# Fitting a helical minibinder to TsaE

How does a small protein grip a surface rich in alanine and leucine and bordered by charges? Nonpolar groups offer little direction beyond their shape, while charged groups must be compensated for any water they give up. This is the problem posed by a site on TsaE, a tRNA threonylcarbamoyladenosine biosynthesis protein from Alphaproteobacteria.

None of these binders has been made or tested; their structures and binding effects are predicted.

Target sequence: MVFLPDDAATAQLGAALAALLRRGDLVVLEGDLGAGKTALARAIIRTLMGDPRMDVPSPSFALVQPYEGKGLSVIHADLYRLAAAGDVSELGLLDDPDAIVIVEWAERSPEIEAEASVRVELSVPHSGEGREASVTFGDERSLEKPNG

Starting binder, 76 residues: PSKEEKKRAFRRFARFLFRFVYDELKKREPDAYIDEYFAKVIELMIEWQLAKGDLTKEEIKKILEEEYEELKRENQ

Folding the sequences together gives this model.
């Protein structure tokens, strides 16, 4: 758990995550509305593209936004508006095995959740000031299963 | 908040972030050259912290260099 006192801390976490990402990583960003998912995604993408001022609009309207640069392919998706019976496969998020894919609201798709290689959970602490982030690399599904 | 309070807050954040990066990098790539990864992370943190405007570049670099050297000493 990392405390993020302000937007600069969120951006610095995004930069740190970008340094750890590899081609083919699927990053899922989870948390309530306003928890900072888009700001974190923006920081990651700006770092991967090498442009700290790059325009990274929210993909909630278009669902998917591709980025190309620095020898990388990056896909930014937001599944908030995906209908409960929607076909996420039509978005082509996993079509390029070398792309880094960043998905907000991934809990709307069990298929995307199952393929995640990096999970970030963002929340607003009770104080209402700042954010908290929990980051997990790799397959953590076995860690969530109860023993028994 | 005074400048000294801002330095302490940034140092504390850098300390947490460096240990997070180190732990996750070692899980993912146990044989990684950490200097290469941290050089990139430090460069980006300098850029973002300068944009915030609380500290000079020299102050930011000094804090980050000190915290990275401490991280390395702790993990010998």
């Amino acid at each position: 758990m990392v405390f993020l006192p302000d937007d600069a801390a969120t951006a610095q976490l995004g930069a740190a995550l970008a340094a750890l990402l590899r081609r083919g990583d699927l990053v899922v960003l989870e948390g309530d509305l306003g928890a900072g998912k888009t700001a974190l995604a923006r920081a990651i993408i700006r770092t991967l593209m090498g442009d700290p001022r790059m325009d990274v609009p929210s993909p909630s309207f278009a669902l998917v936004q591709p980025y190309e640069g620095k020898g990388l392919s990056v896909i930014h998706a937001d599944l908030y508006r995906l209908a409960a019976a929607g076909d996420v496969s039509e978005l082509g998020l996993l079509d390029d095995p070398d792309a880094i894919v960043i998905v907000e609201w991934a809990e709307r798709s069990p298929e995307i959740e199952a393929e995640a290689s990096v999970r970030v959970e963002l929340s607003v602490p009770h104080s209402g000031e700042g954010r908290e982030a929990s980051v997990t690399f790799g397959d953590e599904r076995s860690l969530e299963k109860p023993n028994g | 908040p005074s400048k000294e309070e801002k330095k302490r807050a940034f140092r504390r954040f850098a300390r947490f972030l460096f240990r997070f990066v180190y732990d996750e990098l070692k899980k993912r790539e146990p044989d990684a050259y950490i200097d290469e990864y941290f050089a990139k992370v430090i460069e980006l943190m300098i850029e973002w912290q300068l944009a915030k405007g609380d500290l000079t570049k020299e102050e930011i670099k000094k804090i980050l260099e000190e915290e990275y050297e401490e991280l390395k000493r702790e993990n010998q």

Each round changes the binder and compares the variant with the incumbent, the best design so far.

## Helix 1 and the following loop

Round 1. Binder Phe13 rests against target Ala9 and Gln12. Say we introduce F13K: gain, loss, or no real change in binding?

Prediction: Loss. The variant cannot be placed reliably on the target. A charged, flexible lysine is probably a poor substitute for a ring covering a small nonpolar patch.

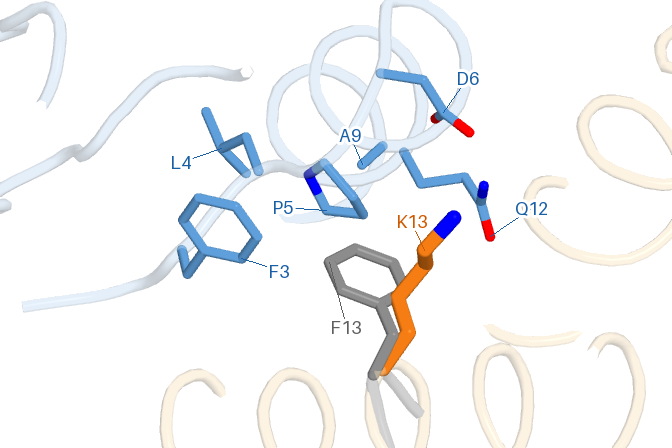
F13K laid onto the earlier design's pose near target Ala9 and Gln12, with the old side chain gray, the new one orange and target residues blue. Dashes in these pictures mark polar contacts in a single prediction; some don't hold up in repeat predictions, and the text doesn't count them.

Round 2. Binder Arg28 forms a salt bridge with target Asp25, hydrogen-bonds with Leu20 and Arg22, and touches Phe137. Binder Glu29 pairs with target Arg22. Does R28F with E29N weaken the interaction?

Prediction: Yes, it weakens, and no dependable binding geometry emerges. Removing the charge pairs may be responsible, though the two changes cannot be separated.

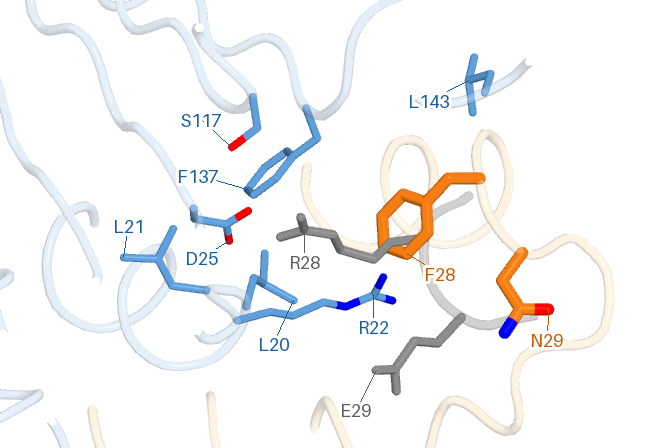
R28F and E29N beside target Leu20, Arg22, Asp25 and Phe137.

Round 3. F13M replaces the ring over target Ala9 and Gln12, while E29D shortens the acid paired with target Arg22. What happens to binding?

Prediction: It decreases. The new contacts are uncertain, but methionine may cover less surface, or aspartate may lack the reach.

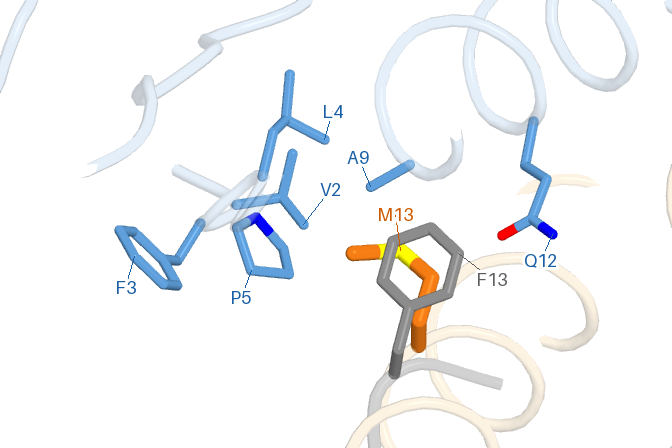
F13M near target Leu4, Ala9 and Gln12.

## Both helices and the charged borders

Round 4. Binder Tyr37, on helix 2, lies against target Ala19. How does Y37K affect complex formation?

Prediction: Complex formation is favored, and this variant becomes the incumbent. Lys37 hydrogen-bonds to the backbone of target Ala19, plausibly because its long side chain can bring an amine to the carbonyl oxygen. Binder Phe20 and Glu24 now also reach target Leu20, and binder Val21 meets target Ala16, although Glu29 loses its salt bridge.

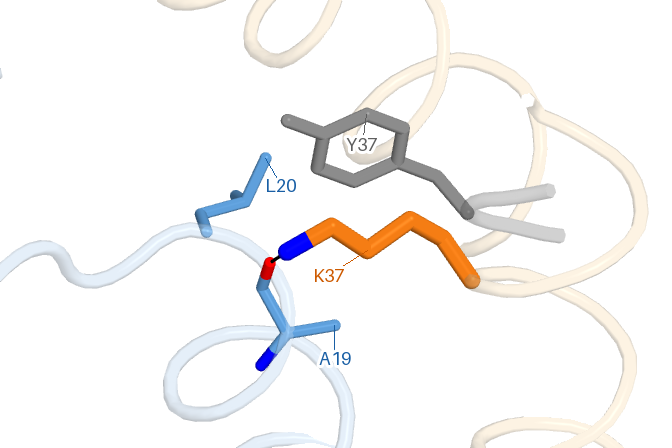
Y37K beside target Ala19 and Leu20.

Round 5. Binder Arg28 pairs with target Asp25, and binder Lys52 with target Asp6. Suppose R28E and K52D are present. Is this a poorer binder?

Prediction: Yes, a far poorer one, with no settled position on the target. Each change puts an acid where a base faced an aspartate, so repulsion is a likely cause.

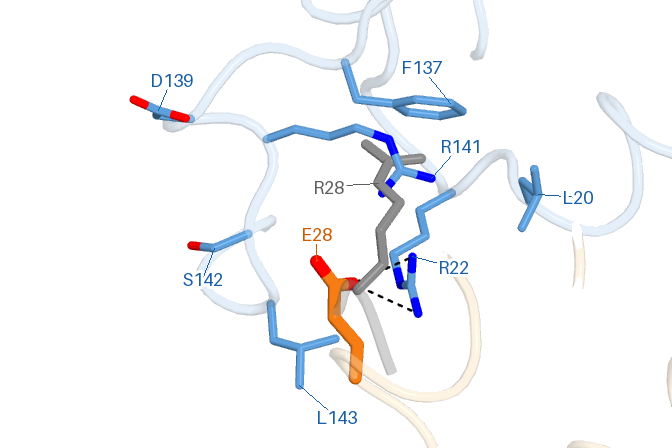
R28E near target Leu20, Arg22 and Phe137.

Round 6. Binder Phe20 sits among target Leu17, Leu20, Val135 and Phe137, while binder Arg28 bonds with target Leu20, Arg22 and Asp25. Is F20W with R28A beneficial, detrimental, or neutral?

Prediction: Strongly detrimental. The arrangement of the complex is unclear. Tryptophan may crowd the nonpolar patch, and alanine cannot supply arginine's side-chain bonds; either could matter.

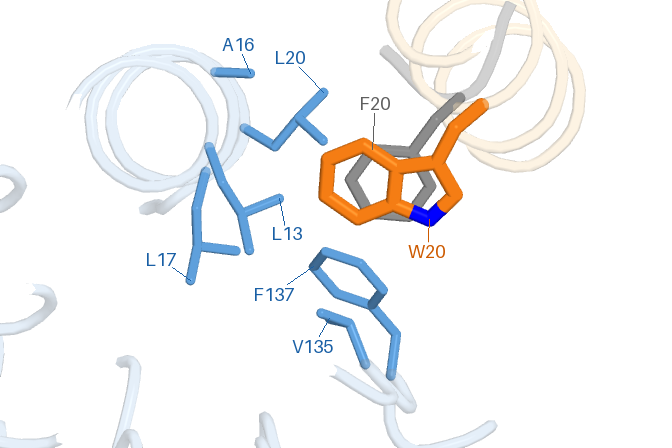
F20W among target Leu17, Leu20, Val135 and Phe137.

Round 7. Binder Lys52 touches target Ala8 and forms a salt bridge with Asp6. Say we make K52M alone: gain, loss, or no real change?

Prediction: A large loss, leaving no trustworthy placement. Methionine is about as long as lysine but uncharged, which suggests that the positive charge is what counts here.

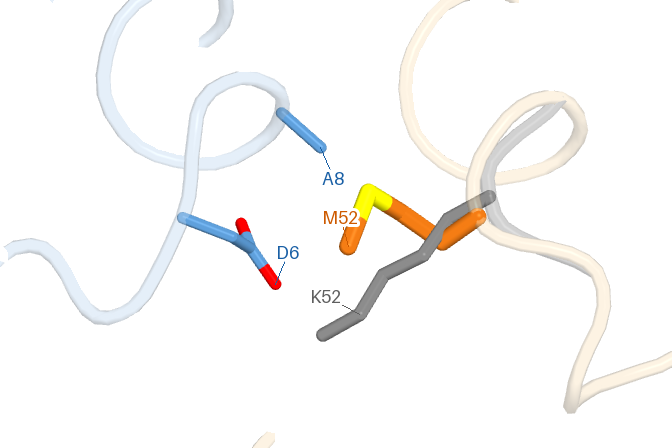
K52M laid onto the earlier design's pose beside target Asp6 and Ala8.

Round 8. Binder Phe20 and Glu24 both contact target Leu20 and Phe137. Does F20R with E24N weaken the interaction?

Prediction: Yes, severely. No reliable contacts can be read, but burying arginine's charge among nonpolar groups is probably costly, and the shorter asparagine may also give up packing.

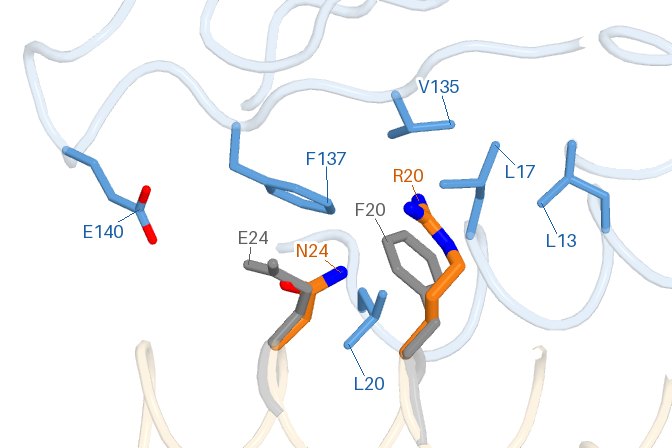
F20R and E24N laid onto the earlier design's pose near target Leu17, Leu20, Val135 and Phe137.

Round 9. E24F puts a ring where the binder's glutamate lies along target Leu20 and Phe137. What happens to binding?

Prediction: It decreases. Phe24 keeps those neighbors and adds target Val118, but binder Leu17 leaves target Gln12 and Leu13, and binder Phe20 leaves target Leu20. The ring may shift helix 1 in a way that new contacts from binder Val21 and Val41 do not repay.

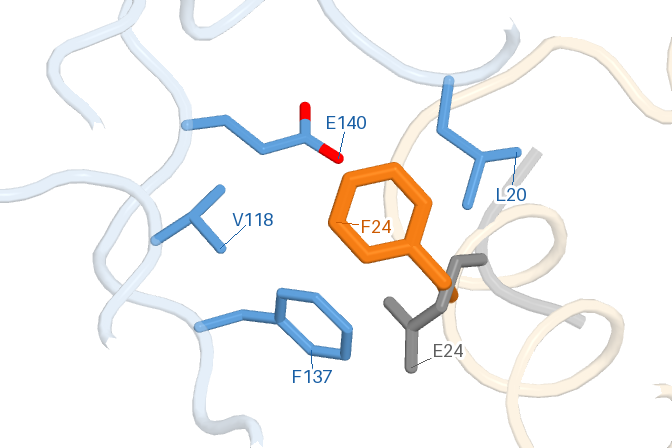
E24F beside target Leu20, Val118 and Phe137.

Round 10. Binder Lys27 has no lasting contact with the target. How does K27R affect complex formation?

Prediction: Complex formation is disfavored. Arginine finds no steady partner either, so the contacts do not explain this result.

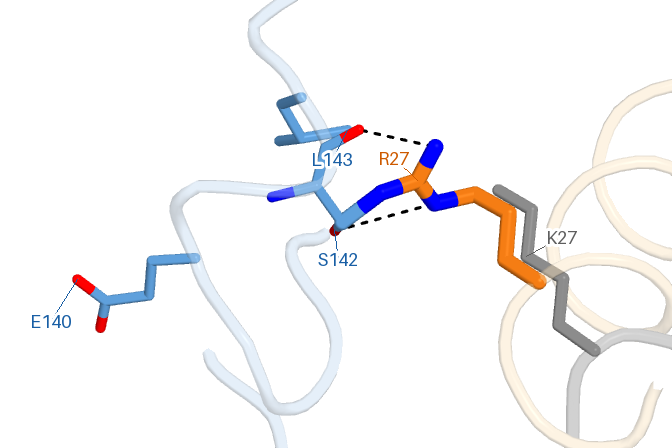
K27R with target Glu140, Ser142 and Leu143.

## The face of helix 2 and the preceding loop

Round 11. Binder Lys40 has no consistent target partner, and binder Trp48 leans on target Ala11 and Gln12. Suppose K40M and W48F are present. Is this a poorer binder?

Prediction: No, a far better one, and both changes join Y37K in the incumbent. Met40 reaches target Ala19 and Thr47, while Phe48 fits among target Ala11, Ala15, Ala43, Arg46 and Pro52. Binder Leu44 also meets target Pro52, and binder Met45 gains a backbone hydrogen bond with target Gln12. Broader packing along helix 2 seems to outweigh losses that include Lys37's hydrogen bond, but neither change can be credited alone.

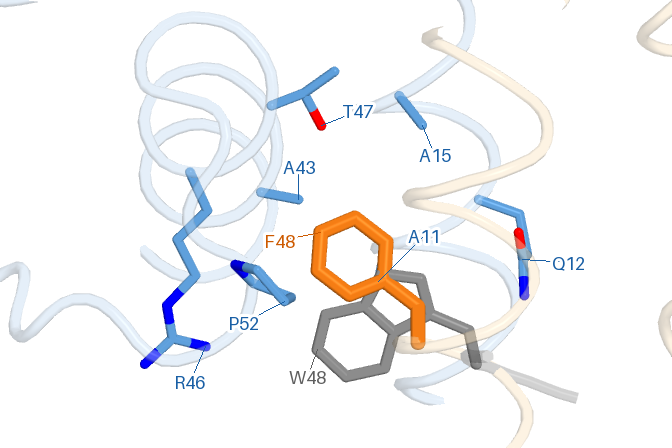
W48F among target Ala11, Ala15, Ala43, Arg46 and Pro52.

Round 12. Binder Lys37 now only grazes target Ala19 and Leu21, and binder Val41 rests on that same alanine. Is K37F with V41W beneficial, detrimental, or neutral?

Prediction: Strongly detrimental. The variant finds no convincing fit, perhaps because the large rings hold helix 2 away from the target.

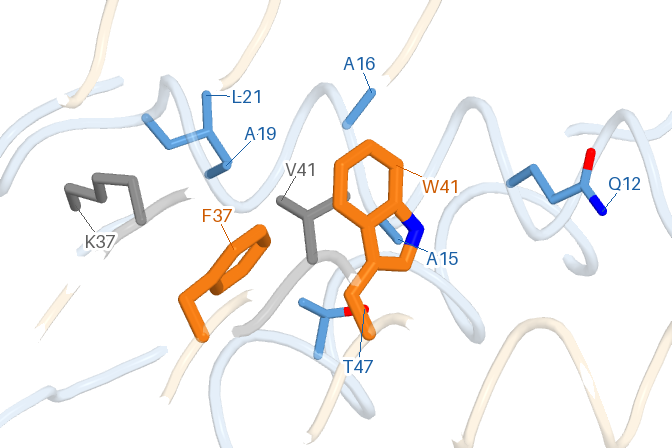
K37F and V41W near target Ala15, Ala16, Ala19 and Leu21.

Round 13. Binder Glu29 brushes target Arg22, and binder Val41 covers target Ala19. Say we introduce E29D and V41Q: gain, loss, or no real change?

Prediction: A large loss, with the geometry unresolved. A longer, polar glutamine may suit the alanine surface poorly. However, E29D also appears in the weaker variant of round 3 and could share the blame.

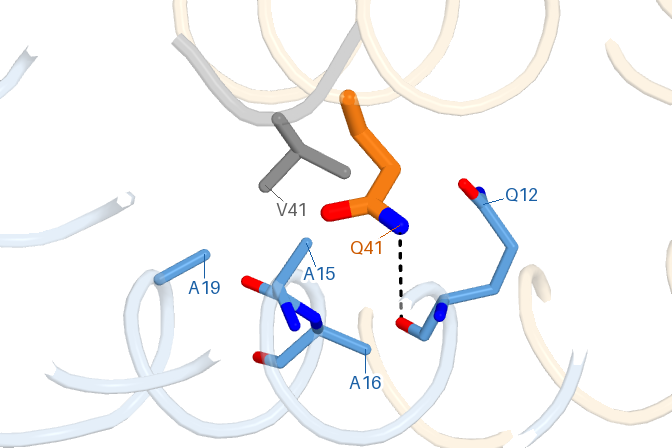
V41Q near target Ala15, Ala16 and Ala19.

Round 14. Does E29L alone, replacing the binder glutamate that lightly touches target Arg22, weaken the interaction?

Prediction: Yes, it does. Leu29 only skims target Lys145, while binder Phe48 gains contact with target Gln12. An acid near target Arg22 may help even without a steady salt bridge.

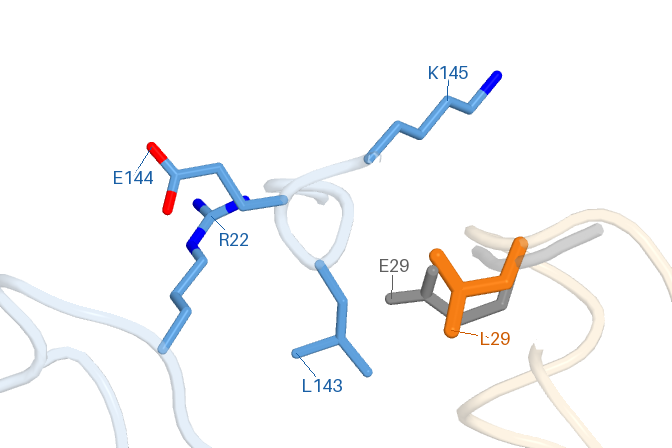
E29L near target Arg22 and Lys145.

## Nonpolar contacts along both helices

Round 15. Binder Leu25 lies against target Leu20, whose backbone accepts a hydrogen bond from binder Arg28. What happens to binding with L25K and R28Q?

Prediction: It decreases sharply. Both new side chains make only glancing contacts around target Leu20, and binder Phe48 loses target Ala43 and Arg46. Giving up the packing and the hydrogen bond together probably loosens this end of helix 1.

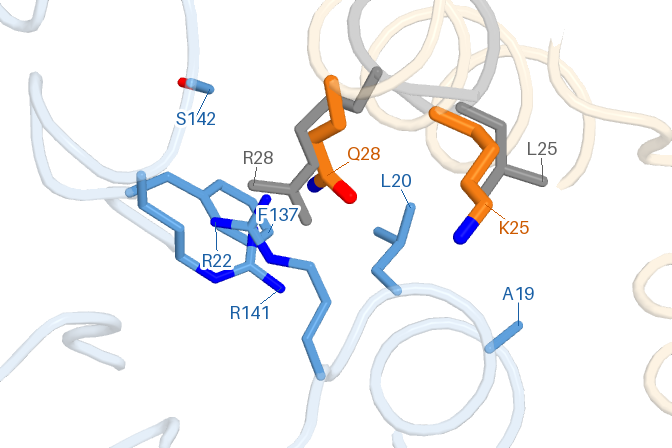
L25K and R28Q near target Ala19, Leu20, Arg22 and Arg141.

Round 16. Binder Phe20 spans target Leu17, Leu20, Val135 and Phe137. How does F20L affect complex formation?

Prediction: It is essentially unaffected, and the incumbent keeps phenylalanine. The leucine retains target Val135 and Phe137, while other contacts come and go, mostly along helix 2. A smaller nonpolar group apparently suffices.

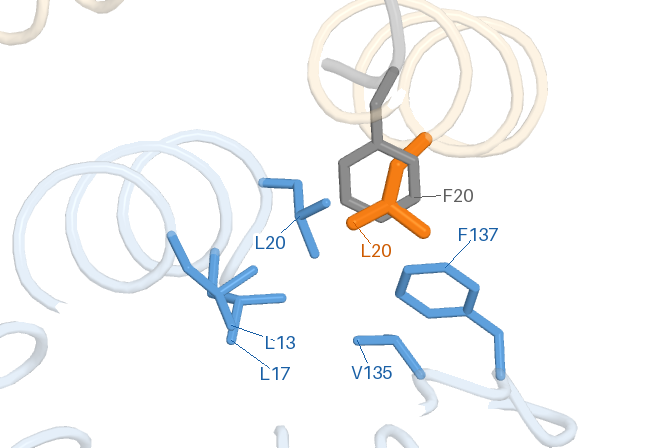
F20L among target Leu17, Leu20, Val135 and Phe137.

Round 17. Binder Phe20 covers that same patch, and binder Met45 contacts target Gln12. Suppose F20M and M45Q are present. Is this a poorer binder?

Prediction: Yes, a poorer one. Met20 touches target Leu13, Leu17, Val135 and Phe137, and Gln45 hydrogen-bonds to target Gln12. Yet binder Met40 loses target Ala19 and Thr47, and binder Leu44 also leaves Thr47. The added polar bonding may not make up for that packing.

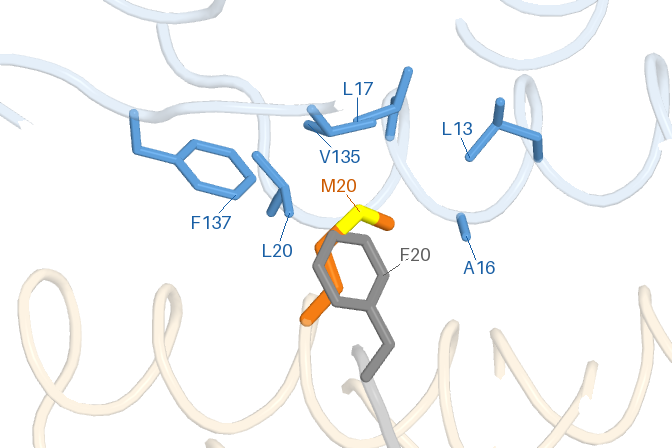
F20M among target Leu13, Leu17, Val135 and Phe137.

Round 18. Binder Leu44 touches target Thr47 and Pro52. Is L44F beneficial, detrimental, or neutral?

Prediction: Beneficial, and L44F enters the incumbent. Phe44 keeps those partners and extends to target Arg46, Gly50 and Asp51, probably because a broad ring better covers the corner where the target's helix turns into a loop. Binder Phe48 gives up target Ala15 and Arg46, while binder Lys37 recovers its hydrogen bond to target Ala19.

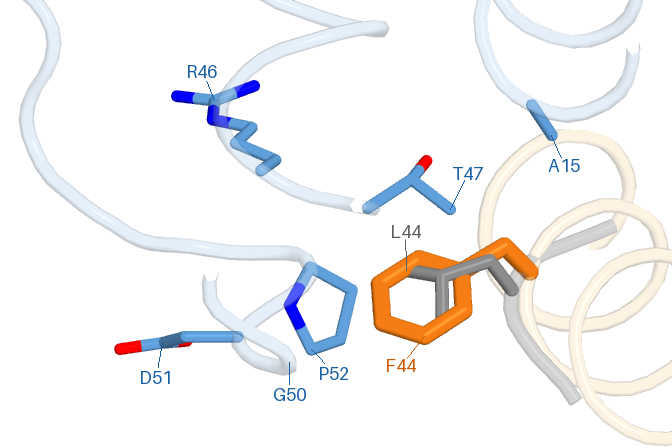
L44F beside target Arg46, Thr47, Gly50, Asp51 and Pro52.

Round 19. Binder Val21 sits against target Ala16. Say we introduce V21L: gain, loss, or no real change?

Prediction: No real change, so valine stays. The leucine also reaches target Leu20, but binder Arg28 loses its hydrogen bond to that residue and its salt bridge with target Asp25. These effects may cancel.

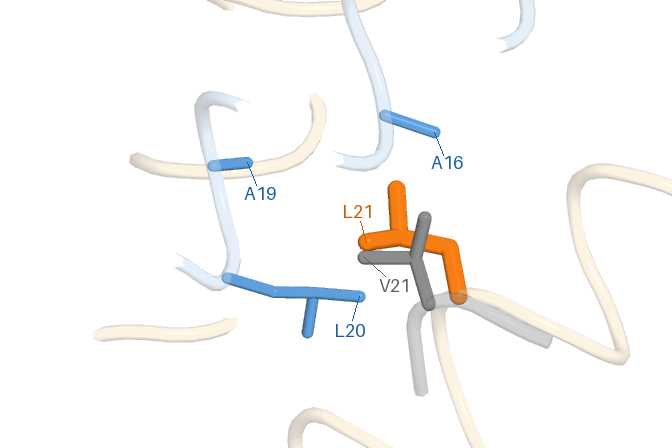
V21L near target Ala16, Ala19 and Leu20.

## The whole interface

The best design is that of round 18. It carries Y37K, K40M, L44F and W48F, has a confidently modelled interface, and is predicted to bind far better than the start.

Final binder: PSKEEKKRAFRRFARFLFRFVYDELKKREPDAYIDEKFAMVIEFMIEFQLAKGDLTKEEIKKILEEEYEELKRENQ

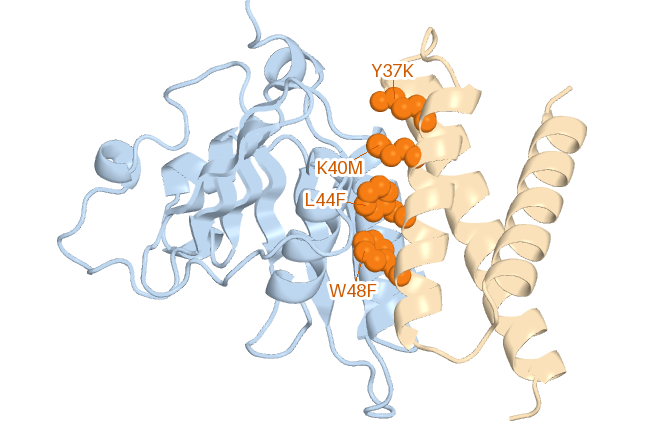
The whole final complex, with the target pale blue, the binder pale orange and the side chains that differ from the start as orange spheres.

What does this target want from a binder?

The predictions favor a nonpolar face with a positive charge at each end. On binder helix 1, Phe13 covers target Ala9 and Gln12, while binder Leu17, Phe20, Val21 and Leu25 meet the alanine- and leucine-rich surface. Leucine serves about equally well at positions 20 and 21.

On binder helix 2, they favor Met40 and Phe48 as a pair, plus Phe44, extending the packing over target Thr47 and Pro52. Lysine is preferred to tyrosine at position 37, within reach of the target's backbone, and binder Met45 and Gln49 engage target Gln12.

At the borders, binder Lys52 opposite target Asp6 has the clearest support. Binder Arg28 opposite target Asp25 also looks worth keeping, although it is only ever replaced alongside another change.

The predictions argue against removing or reversing those charges, putting a charge at position 13 or 20, or replacing binder Glu29. Bulky or polar groups at position 41 are suspect, on the evidence of paired changes. Extra nonpolar bulk has to fit its surroundings: phenylalanine improves predicted binding at position 44 but reduces it at position 24.